# Minibinder variants against ester cyclase

The target was ester cyclase.

Target sequence: MSSDAIKAVVRRFNEEVIAKGDRASFDALIHPDFVNRSAPAGAPDGPESLWNTFEHVLRPALGELRVTIHDQVAEGDKVTTRKTVSGTHVGTLLGMEATWRAVAIDVIDIVRVVDGRYAEHWGLNTLAAVLAQLKN

Starting binder sequence: SLTVYDVQAAFEFLPFEEMTIEERLVTLEVLSDLLENVDFSNSPEVLEEAKVRLEKIFEIADEDIEAGEVSEEFEEVVEELKEWVEENQ

The predicted pose of the binder on its target:
């Protein structure tokens, strides 16, 4: 696949799956052998773990959830994305009760795309700093 | 409203080993609140995973305490989590 094509897969995943929670899009865009390399050793790291994080942790906590992609760089079968996941803190986020404040989590991740589907993921984010700020 | 998914997400998104002391304190407080309030009855494997990860966190936190880089609050929440692990053997 071209660099533009694999960037488009990642853009579609962020909009349709992460922001909108579309399960059909998740099923179409996830490789059955997908591994989240950012999951702690020994933890669930497959497709359903990824879905459960978005559906049961992130989306209930952030009203008007959006993903803003700032940059993408592709090389080989990998796409690096610099993005912000944002919304209003309307529900419990990892035990932090709703503050109704604006939340912006900066993310840099790398996705390996195989046959138009997410096969591997590595990521870093600023959630810890966001939670520290919400506490104050 | 809190579930085992919140526990699993905390360990993924709050990587204790890579954090500042201030972020580590937030993480310890998050974990203390989550573990006190989540029902593990139908997810014993998540309970066991949490205990294993907490032991690794304790190794790091004990070093922070020994170095004198932490508050009394930090020490108190580490002790609370150690008690939780003992209570859930």
């Amino acid at each position: 696949m071209s660099s533009d094509a694999i960037k488009a897969v990642v853009r579609r995943f962020n909009e349709e799956v992460i922001a909108k929670g579309d399960r059909a899009s998740f099923d179409a865009l996830i490789h059955p052998d997908f591994v989240n390399r950012s999951a702690p050793a020994g933890a669930p790291d497959g497709p359903e773990s990824l879905w459960n994080t978005f559906e049961h942790v992130l989306r209930p906590a952030l009203g008007e959830l959006r993903v803003t992609i700032h940059d993408q760089v592709a090389e080989g079968d990998k796409v690096t994305t610099r993005k912000t996941v944002s919304g209003t803190h309307v529900g419990t986020l990892l035990g932090m009760e709703a503050t109704w404040r604006a939340v912006a989590i900066d993310v840099i991740d790398i996705v390996r795309v195989v046959d138009g589907r997410y096969a591997e993921h590595w990521g870093l984010n600023t959630l810890a700093a966001v939670l520290a700020q919400l506490k104050n | 409203s809190l579930t085992v998914y919140d526990v699993q997400a905390a360990f993924e998104f709050l990587p204790f080993e890579e954090m500042t002391i201030e972020e580590r304190l937030v993480t310890l407080e998050v974990l203390s609140d989550l573990l006190e309030n989540v029902d593990f009855s139908n997810s014993p494997e998540v309970l066991e995973e949490a205990k294993v990860r907490l032991e690794k966190i304790f190794e790091i936190a004990d070093e922070d305490i020994e170095a004198g880089e932490v508050s009394e609050e930090f020490e108190e929440v580490v002790e609370e989590l150690k008690e939780w692990v003992e209570e859930n053997q």

Nothing was measured in an assay; all structures and effects on binding were predicted by a model.

## Step 1: Tyr5Glu

Binder Tyr5, in helix 1, rested against target Asn52 and His56. The modeled complex suggested that Tyr5Glu loosened binding relative to the parent sequence (the best design so far), and it was dropped. Glutamate only grazed target Val57, probably lacking the broad ring face needed to cover this patch.

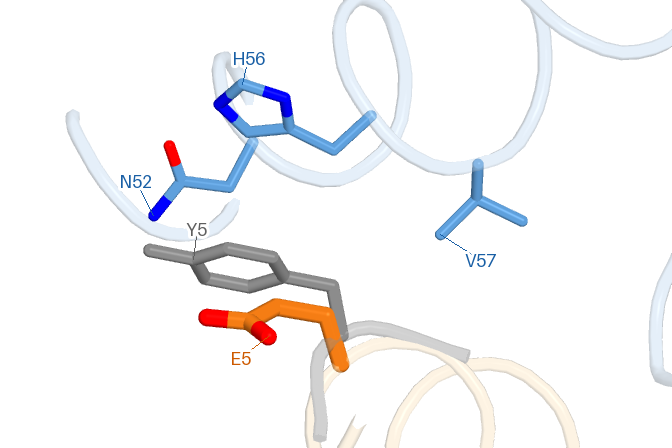
Tyr5Glu, with the old side chain gray, the new one orange, and target Asn52, His56 and Val57 blue. Only one of the repeated predictions is pictured each time, with dashes for its possible hydrogen bonds; the text goes by what most predictions agree on, which may be fewer bonds.

## Step 2: Leu14Phe

Binder Leu14, in the loop after helix 1, nestled against target Leu127, Ala128 and Leu131. Put simply, Leu14Phe was predicted to make the binder stick far less tightly, so leucine stayed. No reliable bound arrangement emerged. Although also hydrophobic, the rigid ring may have been too bulky here.

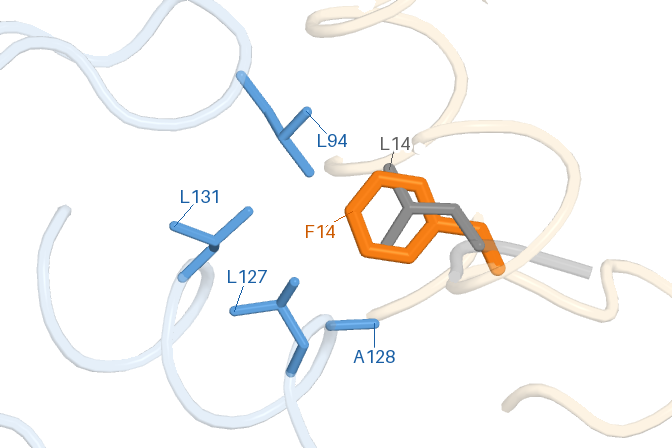
Leu14Phe with target Leu94, Leu127, Ala128 and Leu131.

## Step 3: Leu14Tyr

Leu14Tyr replaced the same binder leucine on target Leu127, Ala128 and Leu131. The computed verdict was a large loss, and the parent sequence stood. Again the binder could not be placed with confidence, suggesting that this patch suited a branched aliphatic side chain better than either ring.

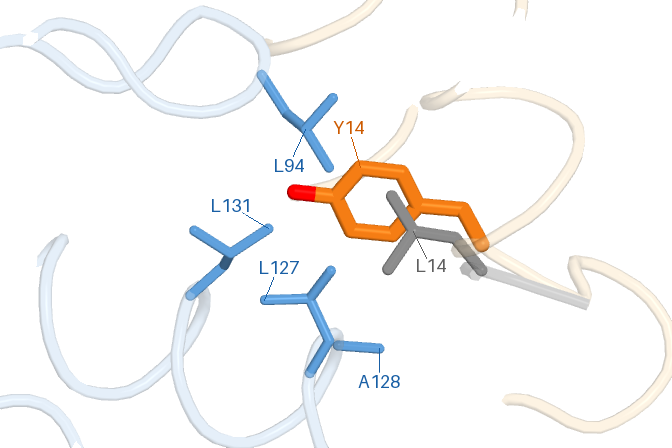
Leu14Tyr with target Leu94, Leu127, Ala128 and Leu131.

## Step 4: Leu2Phe/Leu34Ser

Binder Leu2, in the N-terminal loop, touched target Gly95, while binder Leu34, in helix 2, met target Leu94. Given Leu2Phe/Leu34Ser, the model expected greatly diminished binding, and neither replacement was kept. The pose was uncertain. Serine may have removed hydrophobic cover, or phenylalanine crowded the target loop; the effects could not be separated.

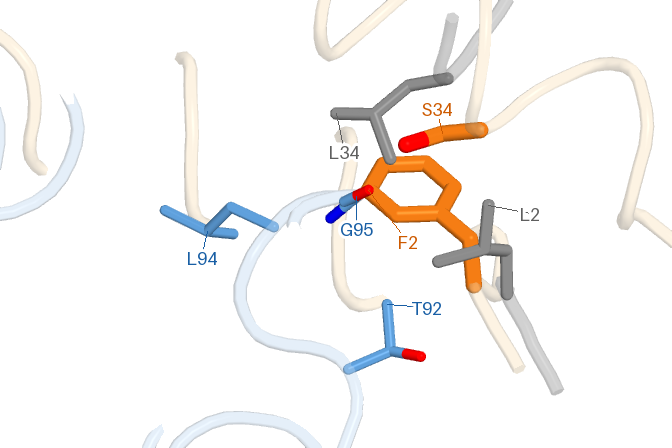
Leu2Phe/Leu34Ser with target Thr92, Leu94 and Gly95.

## Step 5: Arg53Lys

Binder Arg53, in helix 3, lay against target Pro40 and Ala43 and hydrogen-bonded to the backbone of target Ala41. Arg53Lys disfavored predicted binding and was discarded. Lysine retained only the Pro40 contact. Since the charge was unchanged, arginine's reach and flat, hydrogen-donating guanidinium group probably mattered.

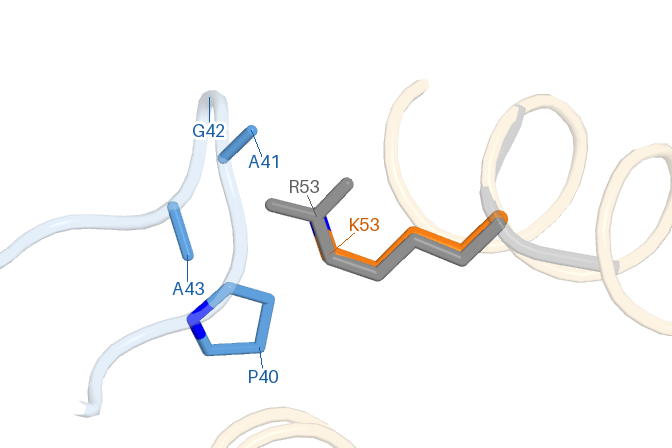
Arg53Lys with target Pro40, Ala41, Gly42 and Ala43.

## Step 6: Glu23Ile/Leu34Phe

In binder helix 2, Glu23 touched target Ala128 and Leu34 touched target Leu94. The modeling suggested that Glu23Ile/Leu34Phe greatly loosened binding, so the parent sequence remained. There was no dependable pose to explain why. Both variants that altered binder Leu34 fared badly, but each carried a second replacement.

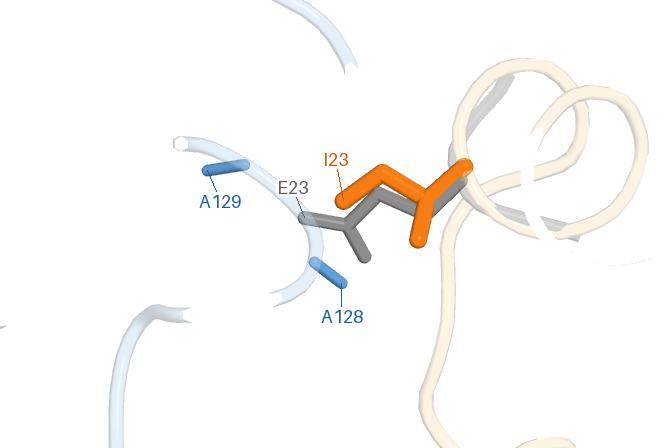
Glu23Ile overlaid on the parent's pose, with target Ala128 and Ala129.

## Step 7: Glu18Leu/Asp33Asn

Binder Glu18, in a loop, brushed target Leu124, and binder Asp33, in helix 2, had no lasting target contact. Glu18Leu/Asp33Asn was predicted to make the binder stick far more tightly, and this variant became the parent sequence.

Leu18 made no consistent contact, while Asn33 hydrogen-bonded to the backbone of target Gly95. An amide can donate a hydrogen bond where a carboxylate cannot, which may have helped, as may removing two charges from a very acidic binder. Neither replacement was tried alone.

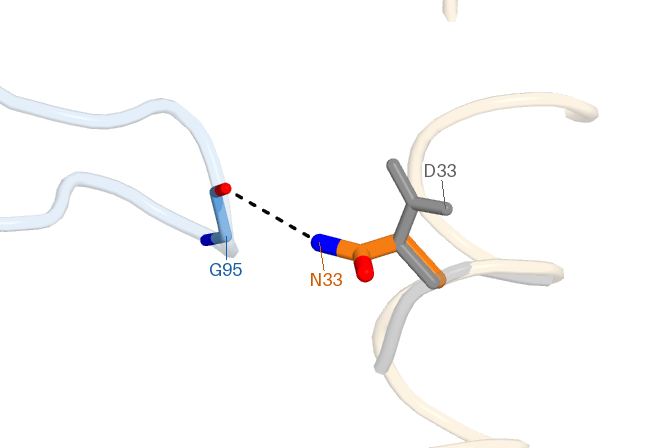
Asp33Asn with target Gly95.

## Step 8: Glu12Tyr

Binder Glu12, in helix 1, hydrogen-bonded to target Asn36 and lay along target Ser38, Ala39 and Pro40. For Glu12Tyr, the computed verdict was a large loss, and glutamate stayed. Tyrosine found no stable partner, the binder shifted, and its Gln8 left target Pro44. The ring apparently could not substitute for a polar anchor.

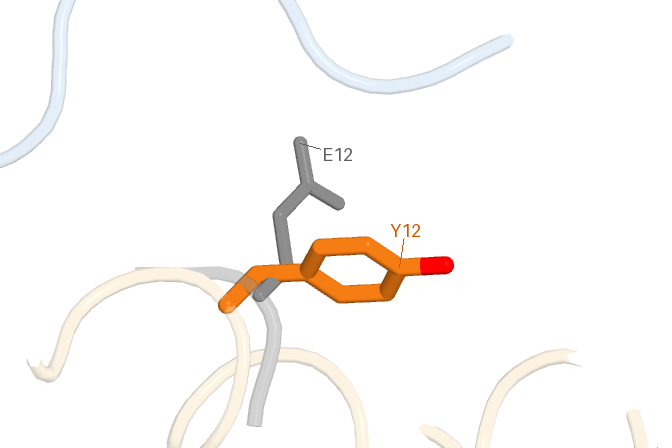
Glu12Tyr, with the parent binder overlaid on the variant's pose and no target residues drawn.

## Step 9: Asp6Ala

Binder Asp6, in helix 1, only skimmed target Val57 and Leu94. Given Asp6Ala, the model expected much weaker binding, and it was dropped. Alanine skimmed the same residues, while binder Leu2 lost contact with target Gly95. These small changes did not explain so large an effect.

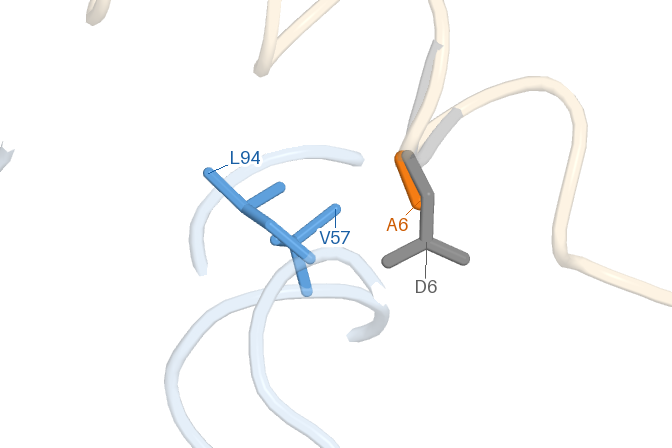
Asp6Ala with target Val57 and Leu94.

## Step 10: Ala10Tyr

Binder Ala10, in helix 1, lightly touched target Leu94. Ala10Tyr strongly disfavored binding in the model and was not kept. No trustworthy pose was found. Alanine's light contact did not necessarily mean spare room, and tyrosine was probably too large.

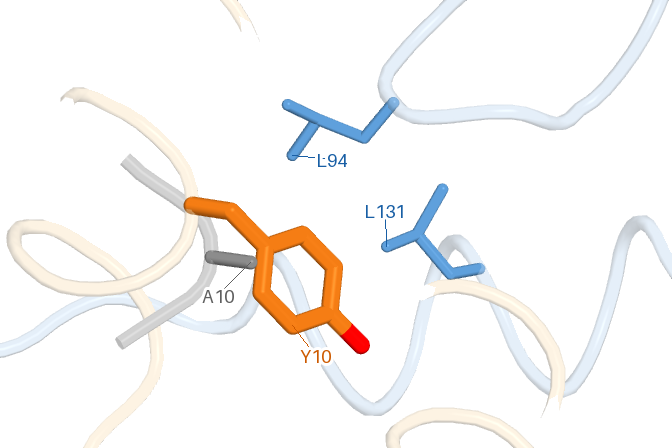
Ala10Tyr with target Leu94 and Leu131.

## Step 11: Val26Phe

Binder Val26, in helix 2, sat against target Leu131 and Ala132. The modeled complex suggested that Val26Phe loosened binding sharply, so valine stayed. The ring reached target Met96, Leu131 and Lys135, but binder Leu14 lost target Leu127 and Leu131, and binder Glu12 lost target Ala39. The added bulk seemed to wedge other contacts apart.

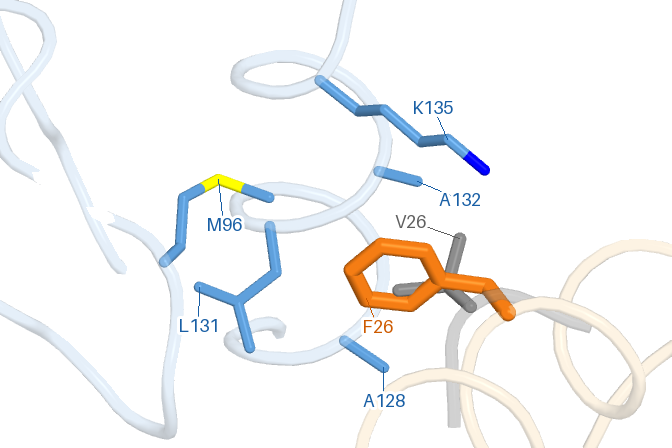
Val26Phe with target Met96, Ala128, Leu131, Ala132 and Lys135.

## Step 12: Tyr5Ser

Tyr5Ser removed the binder ring that covered target Asn52 and His56. Put simply, the binder was predicted to stick less tightly, and the parent sequence stood. Serine made only glancing contact with target Asn52 and Val57. As with glutamate, the missing ring was the likely cost.

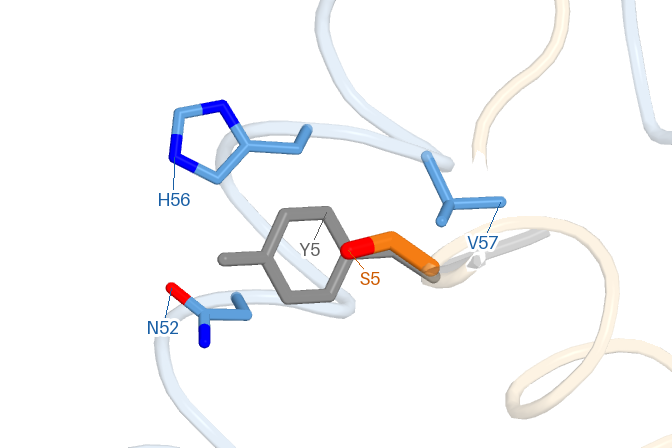
Tyr5Ser with target Asn52, His56 and Val57.

## Step 13: Asp6Ile/Arg53Met

Binder Asp6 grazed target Val57 and Leu94, while binder Arg53 touched target Pro40 and hydrogen-bonded to the Ala41 backbone. The computed verdict on Asp6Ile/Arg53Met was a large loss, and both were discarded. The binder's placement was unresolved. Either replacement could have contributed, since both positions had been sensitive to single changes.

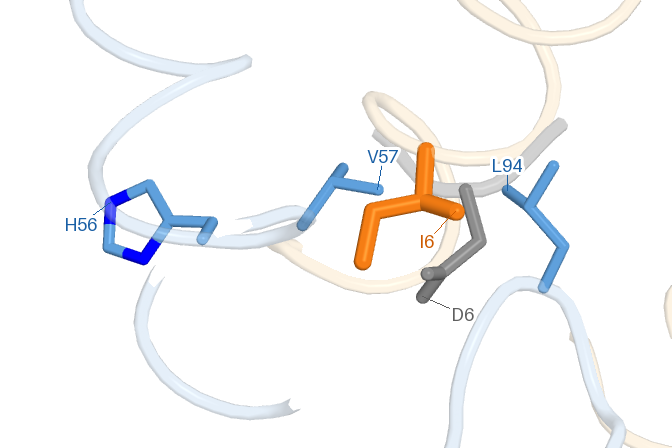
Asp6Ile overlaid on the parent's pose, with target His56, Val57 and Leu94.

## Step 14: Glu12Leu

Glu12Leu replaced the binder glutamate that bonded to target Asn36 and lined target Ser38, Ala39 and Pro40. The model expected greatly diminished binding, so glutamate was retained. No convincing complex emerged. Leucine, like tyrosine, lacked the carboxylate that probably suited this loop.

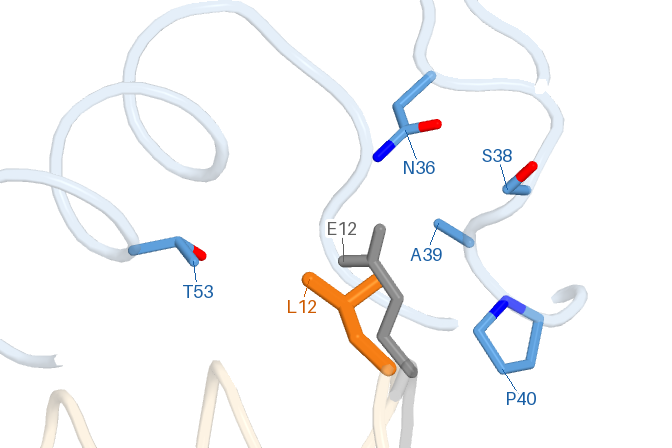
Glu12Leu with target Asn36, Ser38, Ala39, Pro40 and Thr53.

## Step 15: Tyr5Phe

Tyr5Phe took the hydroxyl off the binder ring lying on target Asn52 and His56. Its predicted influence was roughly neutral, and the parent sequence kept tyrosine. Phenylalanine preserved both contacts. Together with the glutamate and serine steps, this pointed to the ring as the useful part.

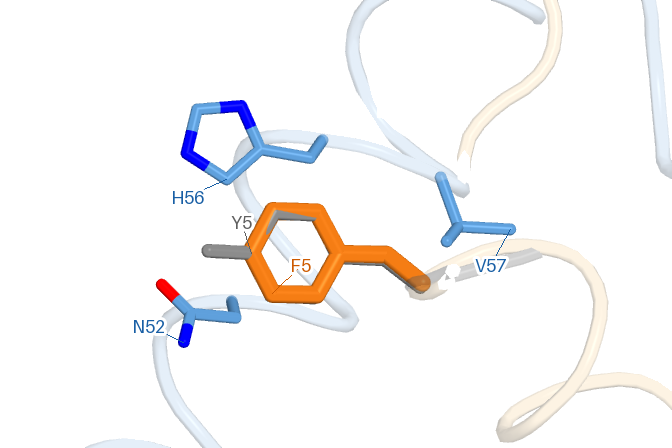
Tyr5Phe with target Asn52, His56 and Val57.

## Step 16: Phe13Leu

Binder Phe13, at the end of helix 1, pressed on target Thr53 and Leu127. The modeled complex suggested that Phe13Leu tightened binding, and it entered the parent sequence.

Leucine kept both contacts, added target Leu58 and made a backbone hydrogen bond to target Asn125. Binder Glu12 gained a hydrogen bond to target Thr53 but left Ser38 and Ala39, and binder Gln8 left target Pro44. The smaller side chain may have let the helix end settle closer.

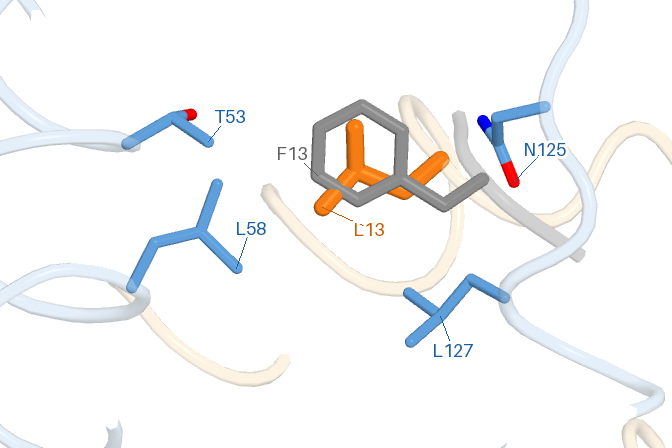
Phe13Leu with target Thr53, Leu58, Asn125 and Leu127.

## Step 17: Met19Leu

Binder Met19, in the loop before helix 2, scarcely reached target Ala128. Met19Leu was predicted to make the binder stick more tightly and was carried forward.

Leucine settled onto target Ala128, binder Glu23 gained target Ala129, and binder Val26 gained target Leu131, although binder Glu12 and Leu13 both lost target Thr53. The branched, less flexible side chain perhaps seated this region better on the target helix.

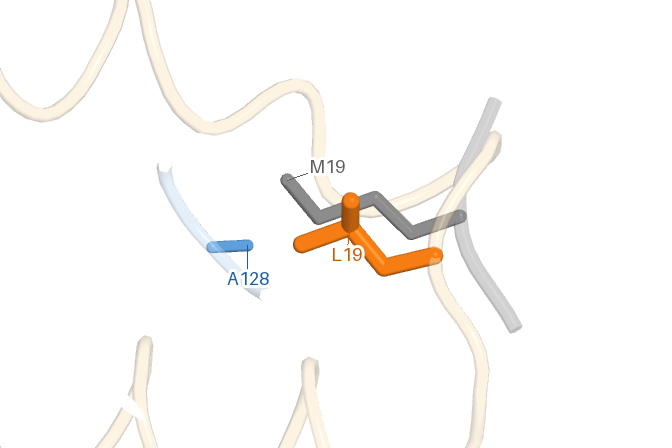
Met19Leu with target Ala128.

## What the target wants from a binder

The best design carried Phe13Leu/Glu18Leu/Met19Leu/Asp33Asn. It had a confidently modeled interface and was predicted to bind far better than the start.

Final binder sequence: SLTVYDVQAAFELLPFELLTIEERLVTLEVLSNLLENVDFSNSPEVLEEAKVRLEKIFEIADEDIEAGEVSEEFEEVVEELKEWVEENQ

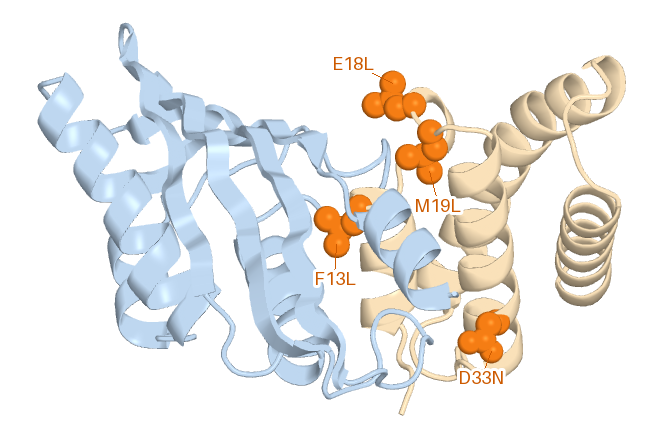
The final complex, with the target pale blue, the binder pale orange and side chains that differ from the start as orange spheres.

The predictions favored compact aliphatic side chains at binder positions 13, 14, 19 and 26, against the target helix from Leu127 to Ala132. Nearby, binder Glu29 formed a salt bridge with target Lys135, although it was never varied. Binder Leu2, Ala10 and Leu34 covered target Leu94 and Gly95.

Elsewhere on the binder, they favored an aromatic ring at position 5 for target Asn52 and His56, glutamate at 12 for target Asn36, arginine at 53 beside target Pro40, and aspartate at 6 for unclear reasons. Binder Leu18 and Asn33 were favored as a pair, though neither held a steady contact in the final complex.

The replacements to avoid, by these predictions, were aromatic rings at binder positions 10, 14 and 26, loss of the ring at 5, and removal of the carboxylates at 6 and 12.